# Side-chain choices in a minibinder against MepK

The target was the peptidoglycan L,D-endopeptidase MepK from Escherichia coli O6:H1.

Target sequence: TLSTPRPRILTLNNLHTGESIKAEFFDGRGYIQEELAKLNHFFRDYRANKIKSIDPGLFDQLYRLQGLLGTRKPVQLISGYRSIDTNNELRARSRGVAKKSYHTKGQAMDFHIEGIALSNIRKAALSMRAGGVGYYPRSNFVHIDTGPARHW

Starting binder: HELTPAERREFERLDRKATFVFDALLDARHAGDDAGEEKFAEEAKAYLRQLDKLGAAGKPYVKYMIRVVQ

The two are predicted to dock like this:
Amino acid sequence: TLSTPRPRILTLNNLHTGESIKAEFFDGRGYIQEELAKLNHFFRDYRANKIKSIDPGLFDQLYRLQGLLGTRKPVQLISGYRSIDTNNELRARSRGVAKKSYHTKGQAMDFHIEGIALSNIRKAALSMRAGGVGYYPRSNFVHIDTGPARHW
Amino acid sequence: HELTPAERREFERLDRKATFVFDALLDARHAGDDAGEEKFAEEAKAYLRQLDKLGAAGKPYVKYMIRVVQ
């Protein structure tokens, strides 16, 4: 579905910070490092103000997903990178917090898209078989990551 | 209506606390920890009421948390 060398562009809103981004992270021949750096900052752990290089494969998954959904609507980012410090602080308060996650590796995101049924986002993500897919309807987001294909 | 400097500091304090407890809520919910979910939801609601009093309920993440904490 991405066999034609075309620019890849993402548009997102960050629910935590109120920031918006439009980033052409792939120009048809390769990743654009300045654009990836902008996305890395956008996905940062806003609590700790810490930046990690996000796996560009995550951006490719999201781009492909929007194509499958036939939407140009901005992606509403709920969670991107979670620093180890932030994760450890949460683990001190909650038994449900994993010691490691793909969020702490810069390989995951939680998001929704306004006006697109969450179940349709899940179906599109599952069809890609590109990584993990988590479905959280009570929390109004889908999780995707660049780990092994699996779902929950 | 702009927040005074003192109100902005209070917003930042409450936002940090609400967001932290809300993340704990989500983790408990997703792990099936019903007691933890109830505890953290009640705590999050208390912070969210204070944010609402500062006029922050319209901010995107506060609005999201208010909807989800139910």

Every structure and effect on binding described here was computed, not measured.

## Helix 1 and the target's Gly96–Val97 loop

The model suggested that Asp27Ala, in binder helix 1, raised affinity above that of the starting design. The aspartate had formed a salt bridge with target Arg82 and rested against Val97, whereas alanine lay against both Gly96 and Val97. A small nonpolar group probably fitted this loop well enough to outweigh the lost charge pair. This candidate became the reference, the best design so far and the basis for further changes.

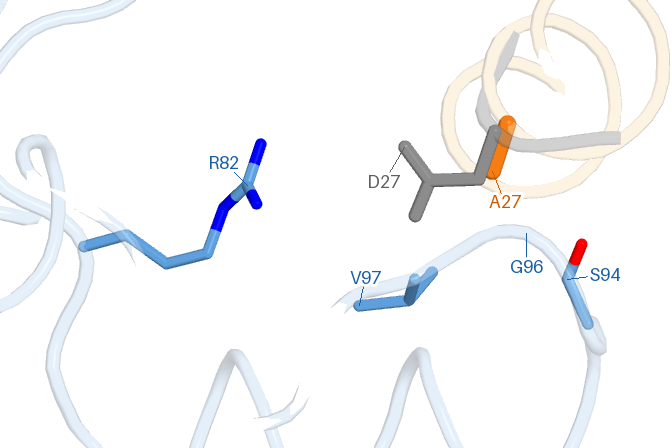
Asp27Ala, with the old side chain in gray, the new one in orange, and target Arg82, Ser94, Gly96 and Val97 in blue. The close-ups each come from a single predicted structure, whose polar contacts are dashed; the description keeps to bonds found in a majority of the models.

## Contacts across the three helices

For His1Gln/Lys39Ala/Phe40His/Val69Leu, predicted affinity roughly matched the reference, which was kept. In helix 2, Phe40 had leaned on target Arg93 and Ser94. Histidine stayed against Arg93 and hydrogen-bonded to its backbone but left Ser94, perhaps an even trade. The other changed positions had no lasting target contact.

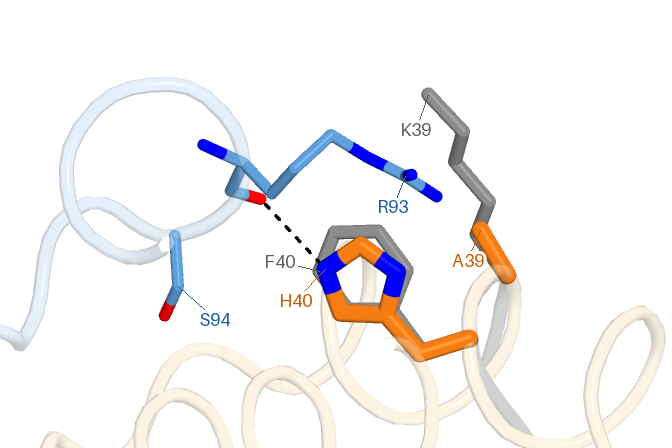
Phe40His and Lys39Ala, shown with target Arg93 and Ser94.

Next to the reference, Thr19Glu/Ala28Asn/Glu37Tyr/Val68Gly was predicted to bind far worse. No reliable binding arrangement emerged, so the new contacts were unknown. Binder Glu37 had paired with target Arg138, and binder Val68 had touched target Ser139. Removing that charge or putting flexible glycine in helix 3 could have hurt, but neither was tested alone.

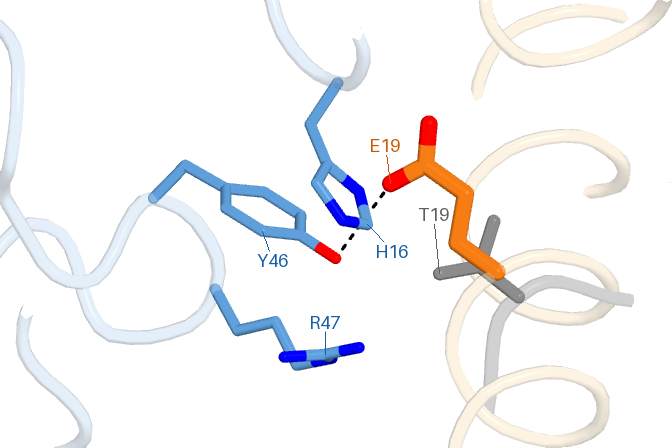
Thr19Glu, shown with target His16, Tyr46 and Arg47.

Once Tyr61Phe was introduced in helix 3, modelled binding was about as tight as before, and tyrosine was retained. Phenylalanine lost a hydrogen bond to target His16 but preserved the packing against Leu15 and His16 and the backbone hydrogen bond with Leu15. The hydroxyl therefore seemed dispensable.

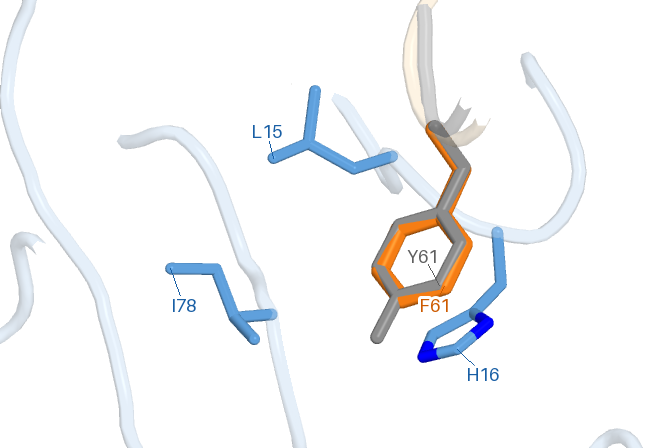
Tyr61Phe, shown with target Leu15, His16 and Ile78.

In predicted binding, Phe20Met/Val21Asn/Ala27Ser/Tyr64Asn was severely impaired, and the binder could not be placed with confidence. Its Phe20 had covered Glu89, Leu90 and Arg93 on a target helix. Its Tyr64 had lain against target Leu15, Ile78 and His112 while hydrogen-bonding to the Ser139 backbone. Losing both rings was a plausible cause, though the other changes may have contributed.

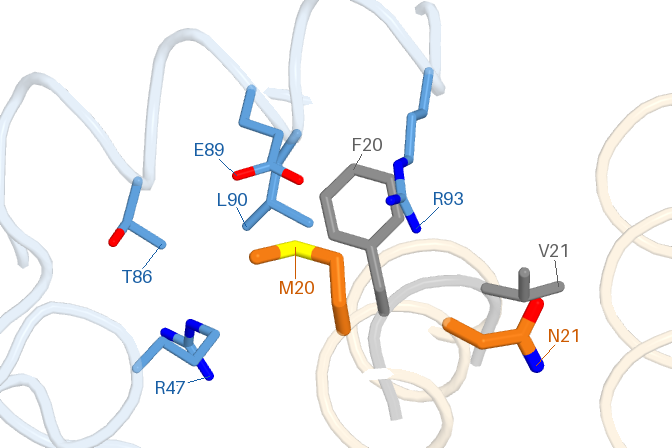
Phe20Met and Val21Asn, shown with target Arg47, Glu89, Leu90 and Arg93.

The His1Gln/Glu2Pro/His30Arg/Phe40Tyr candidate was computed to be a much weaker binder than the reference. At binder position 30, arginine kept histidine's contacts with target Tyr136 and Phe141 but lost the hydrogen bond to Ser139. It gained a salt bridge to target Asp110 while approaching the like charge of Arg82. Binder Tyr40 exchanged contact with target Ser94 for a hydrogen bond to the Arg93 backbone, and binder Tyr61 lost its backbone bond to target Leu15. No single change could be blamed.

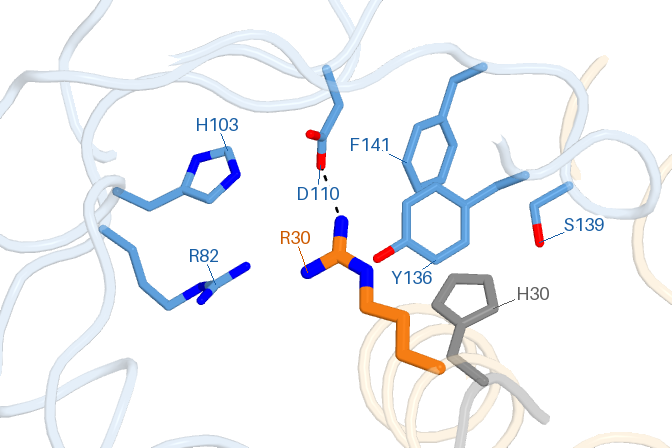
His30Arg, shown with target Arg82, Asp110, Tyr136, Ser139 and Phe141.

## The target's Leu90 helix and the adjoining loop

The model suggested that Arg16Gly/Ala24Leu/Gly36Lys/Glu38Arg increased affinity, and this candidate became the reference. In helix 1, Ala24 had offered a backbone hydrogen bond to target Ser94, while leucine reached Leu90 and Arg93. Leucine suits both another leucine and the hydrocarbon stem of arginine, so better nonpolar packing was a likely explanation, although this change was not isolated. Binder Lys36 only grazed target Ser94 and Arg95, and positions 16 and 38 made no stable contact in this model. Binder Thr19 also gained a hydrogen bond to target Arg47.

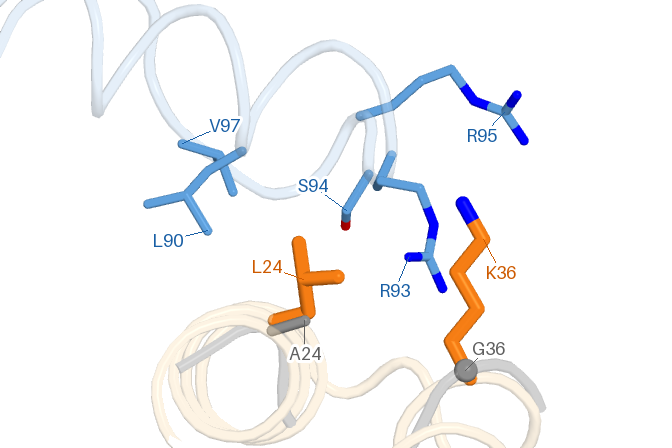
Ala24Leu and Gly36Lys, shown with target Leu90, Arg93, Ser94 and Arg95.

For Glu2Arg/Ala31Leu/Leu51Ile/Lys53Glu, predicted affinity fell below the reference. None of the old side chains had steadily engaged the target, and of the new ones only Leu31 brushed it, at Arg95 and Gly96. Nearby, binder His30 gained contact with target Trp152 but lost its hydrogen bond to Ser139. These shifts did not clearly explain the decline.

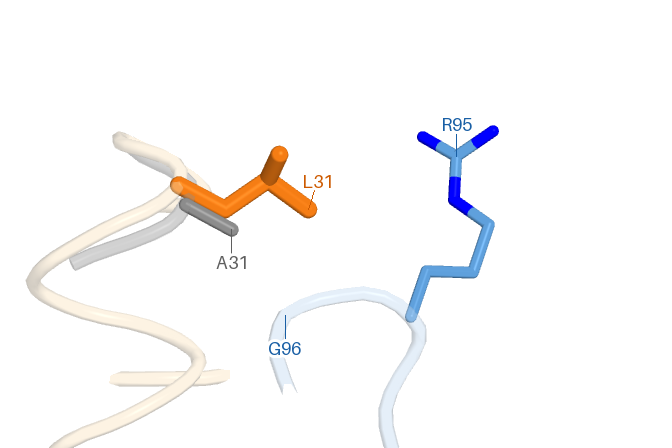
Ala31Leu, shown with target Arg95 and Gly96.

Next to the reference, Glu2Arg/Leu25Phe/Ala31Leu/Leu51Ile was expected to bind slightly better, and all four changes were carried forward. Leu31 in helix 1 settled against target Gly96, whose lack of a side chain leaves backbone open for packing. This candidate differed from the previous one only in having Phe25 and keeping Lys53. Neither had a steady target contact, so their influence was probably indirect.

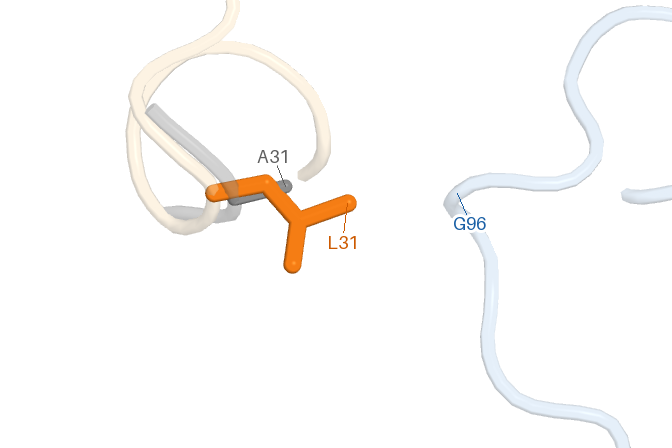
Ala31Leu, shown with target Gly96.

## The binder's aromatic side chains

Once Thr19Asp/Arg29Trp/Tyr61Asn/Tyr64Asn was introduced, predicted binding became far weaker, with no dependable model of the complex. Binder Thr19 had hydrogen-bonded to target Tyr46 and Arg47, and binder Arg29 to the backbone of target Arg138. The helix 3 tyrosines had covered target Leu15, His16, Ile78 and His112, a surface that small polar asparagines would probably cover poorly.

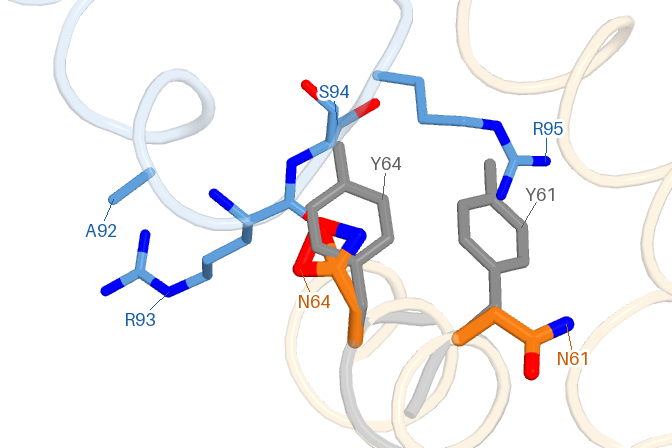
Tyr64Asn and Tyr61Asn, with the old binder overlaid on the new pose, shown with target Ala92, Arg93, Ser94 and Arg95.

In modelled binding, Phe20Asp/His30Asn/Phe40Ser/Tyr64Thr was heavily impaired, and its placement was uncertain. The original rings had rested on target residues including Leu90, Phe141, Ser94 and Ile78, respectively. Small polar replacements presumably stripped packing from all three helices at once.

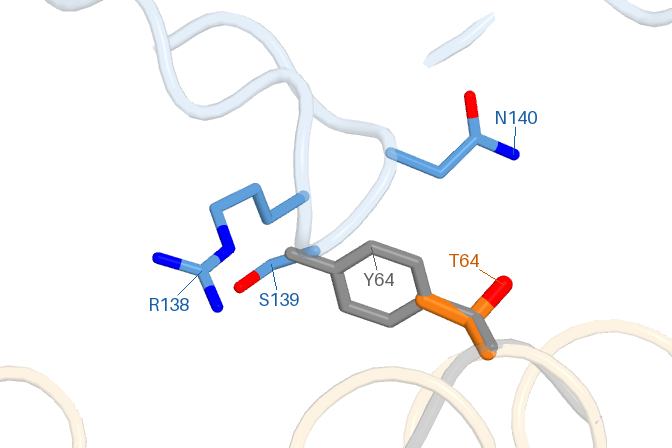
Tyr64Thr, with the old binder overlaid on the new pose, shown with target Arg138, Ser139 and Asn140.

## Helix 2 and target Arg93

The model suggested that Glu43Tyr left affinity lower than before. Glutamate had formed a salt bridge with target Arg93, while tyrosine found no steady partner. Binder Gly16, Thr19 and Phe20 also lost the contacts they made with target Arg47 in the reference. As a lone change, this supported a preference for negative charge at position 43.

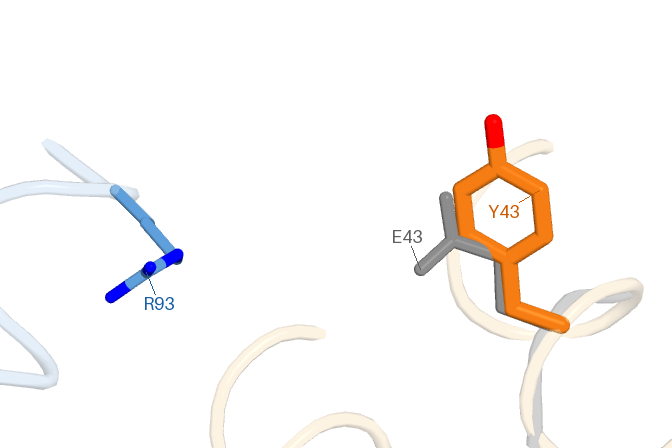
Glu43Tyr, shown with target Arg93.

For Phe40Tyr/Lys45Arg/Lys59Asn/Val69Leu, computed affinity dropped far below the reference. Binder Tyr40 again left target Ser94 and bonded to the Arg93 backbone, while binder Asn59 only skimmed target Leu15. Histidine at position 40 had made the same bond without an evident penalty, so any harm from tyrosine more likely came from its greater size.

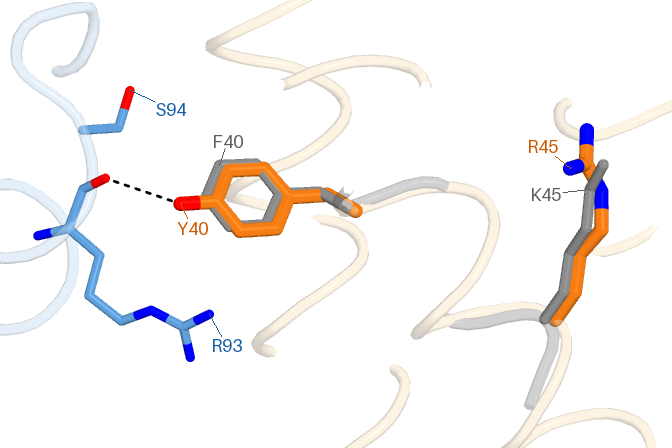
Phe40Tyr and Lys45Arg, shown with target Arg93 and Ser94.

## The end of helix 1 and target Tyr136 and Phe141

Next to the reference, Gly16Ala/His30Val/Leu31Thr/Tyr61Asn was predicted to bind much worse. Binder Val30 still touched target Tyr136 but lost histidine's contacts with Phe141 and Ser139. Binder positions 16 and 61 lost their backbone hydrogen bonds to target Arg47 and Leu15, and binder Thr31 scarcely reached target Gly96. These scattered losses may have added up.

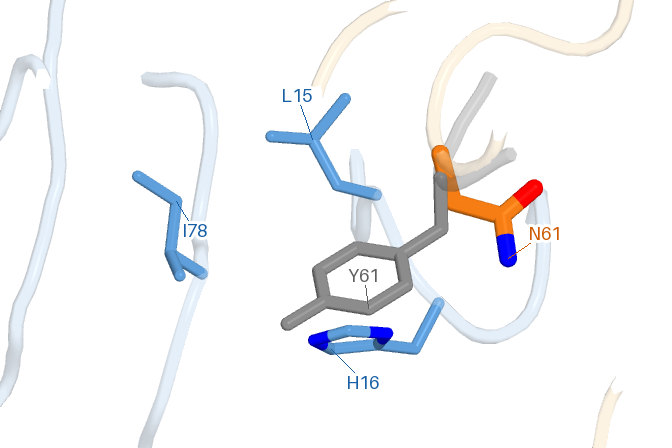
Tyr61Asn, shown with target Leu15, His16 and Ile78.

Once His30Arg/Leu31Ala/Asp34Ala/Lys36Gly was introduced, predicted binding was neither clearly tighter nor weaker, so the reference stood. Binder Arg30 kept only target Tyr136, this time without approaching Arg82, and binder Ala31 hardly reached target Gly96. A new hydrogen bond from binder Arg29 to target Ser139 may have compensated. Histidine was thus not essential at position 30 in this setting.

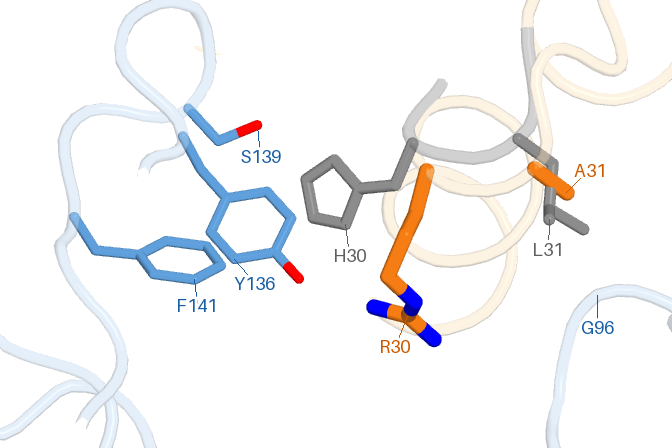
His30Arg and Leu31Ala, shown with target Gly96, Tyr136, Ser139 and Phe141.

## Packing around target Leu90 and Ser94

In computed binding, Phe20Asp/Asp23Leu/Leu31Tyr/Pro60Val was greatly impaired, and no trustworthy complex resulted. Binder Phe20 had spanned target Arg47, Glu89, Leu90 and Arg93, and binder Asp23 had paired with target Arg82. In the old arrangement, the changes would have removed both ring and salt bridge and put an acid near target Glu89, which might explain the result.

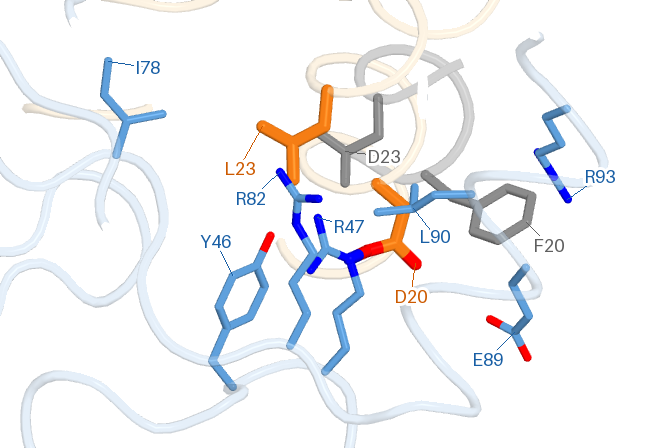
Phe20Asp and Asp23Leu, shown with target Arg47, Arg82, Glu89, Leu90 and Arg93.

The Leu24Phe candidate was modelled as a far weaker binder than the reference. The ring kept leucine's contacts with target Leu90 and Arg93 and added Ser94, but binder Gly16, Thr19 and Phe20 all lost contacts with target Arg47. The bulkier, stiffer side chain probably displaced helix 1, so extra local contact came at a cost farther along.

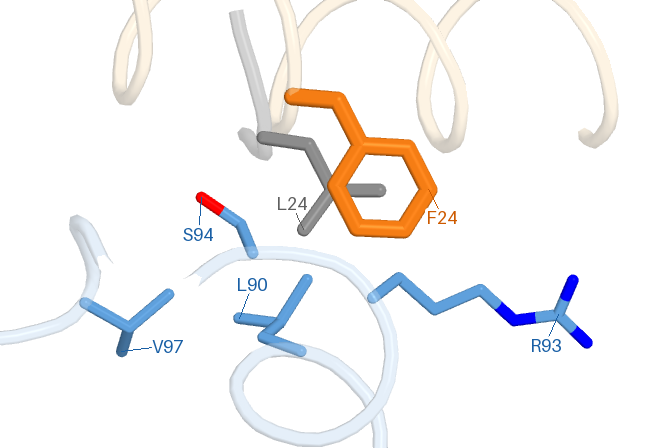
Leu24Phe, shown with target Leu90, Arg93, Ser94 and Val97.

The model suggested that Lys36Ser/Phe40Tyr/Ala41Glu/Lys59Asn left affinity far lower. Binder Tyr40 once more traded target Ser94 for the Arg93 backbone, and helix 1 lost contacts with target Arg47. The other new side chains touched the target faintly at most. Every candidate with Tyr40 fared far worse, which cast suspicion on it, although it was never tried alone.

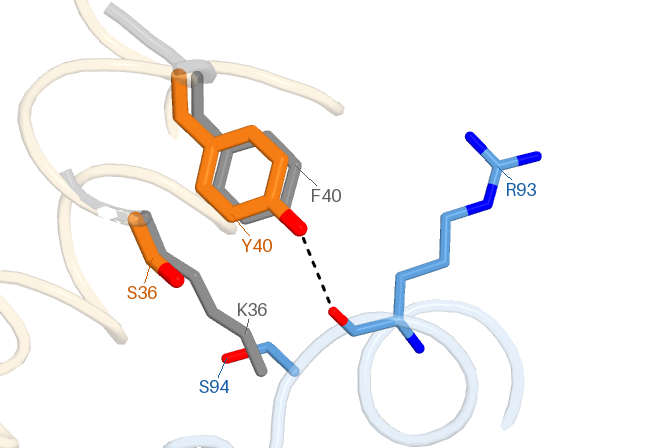
Phe40Tyr and Lys36Ser, shown with target Arg93 and Ser94.

## The whole interface

The best design carried Glu2Arg/Arg16Gly/Ala24Leu/Leu25Phe/Asp27Ala/Ala31Leu/Gly36Lys/Glu38Arg/Leu51Ile. It had a confidently modelled interface and was predicted to bind far better than the start.

Its sequence: HRLTPAERREFERLDGKATFVFDLFLAARHLGDDAKERKFAEEAKAYLRQIDKLGAAGKPYVKYMIRVVQ

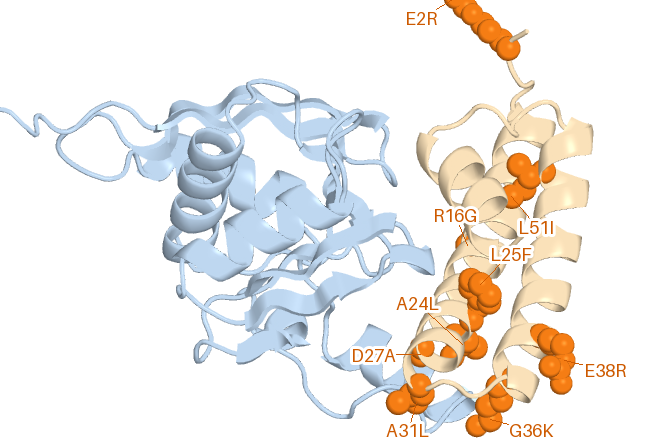
The final complex, with the target in pale blue, the binder in pale orange and side chains that differ from the start as orange spheres.

On binder helix 1, the predictions favored nonpolar side chains of matched size: Phe20 and Leu24 against the target's Leu90–Arg93 surface, and a small alanine at position 27. Leucine at 31 was a less certain benefit. Elsewhere on the binder, they favored phenylalanine at 40 against target Ser94, though histidine was tolerated, an aromatic ring at 61 against target Leu15 and His16, and tyrosine at 64 against target Ile78 and His112. Support for positions 20 and 64 came only from combined changes.

The favored design also placed acids at binder positions 23, 37 and 43, opposite target Arg82, Arg138 and Arg93, with only the last tested alone. It had hydrogen bonds from binder Gly16 and Thr19 to target Arg47, and binder His30 against target Tyr136 and Phe141. The predictions argued against aspartate at 27, phenylalanine at 24, tyrosine at 43 and probably at 40, and exchanging several interface rings for small polar side chains.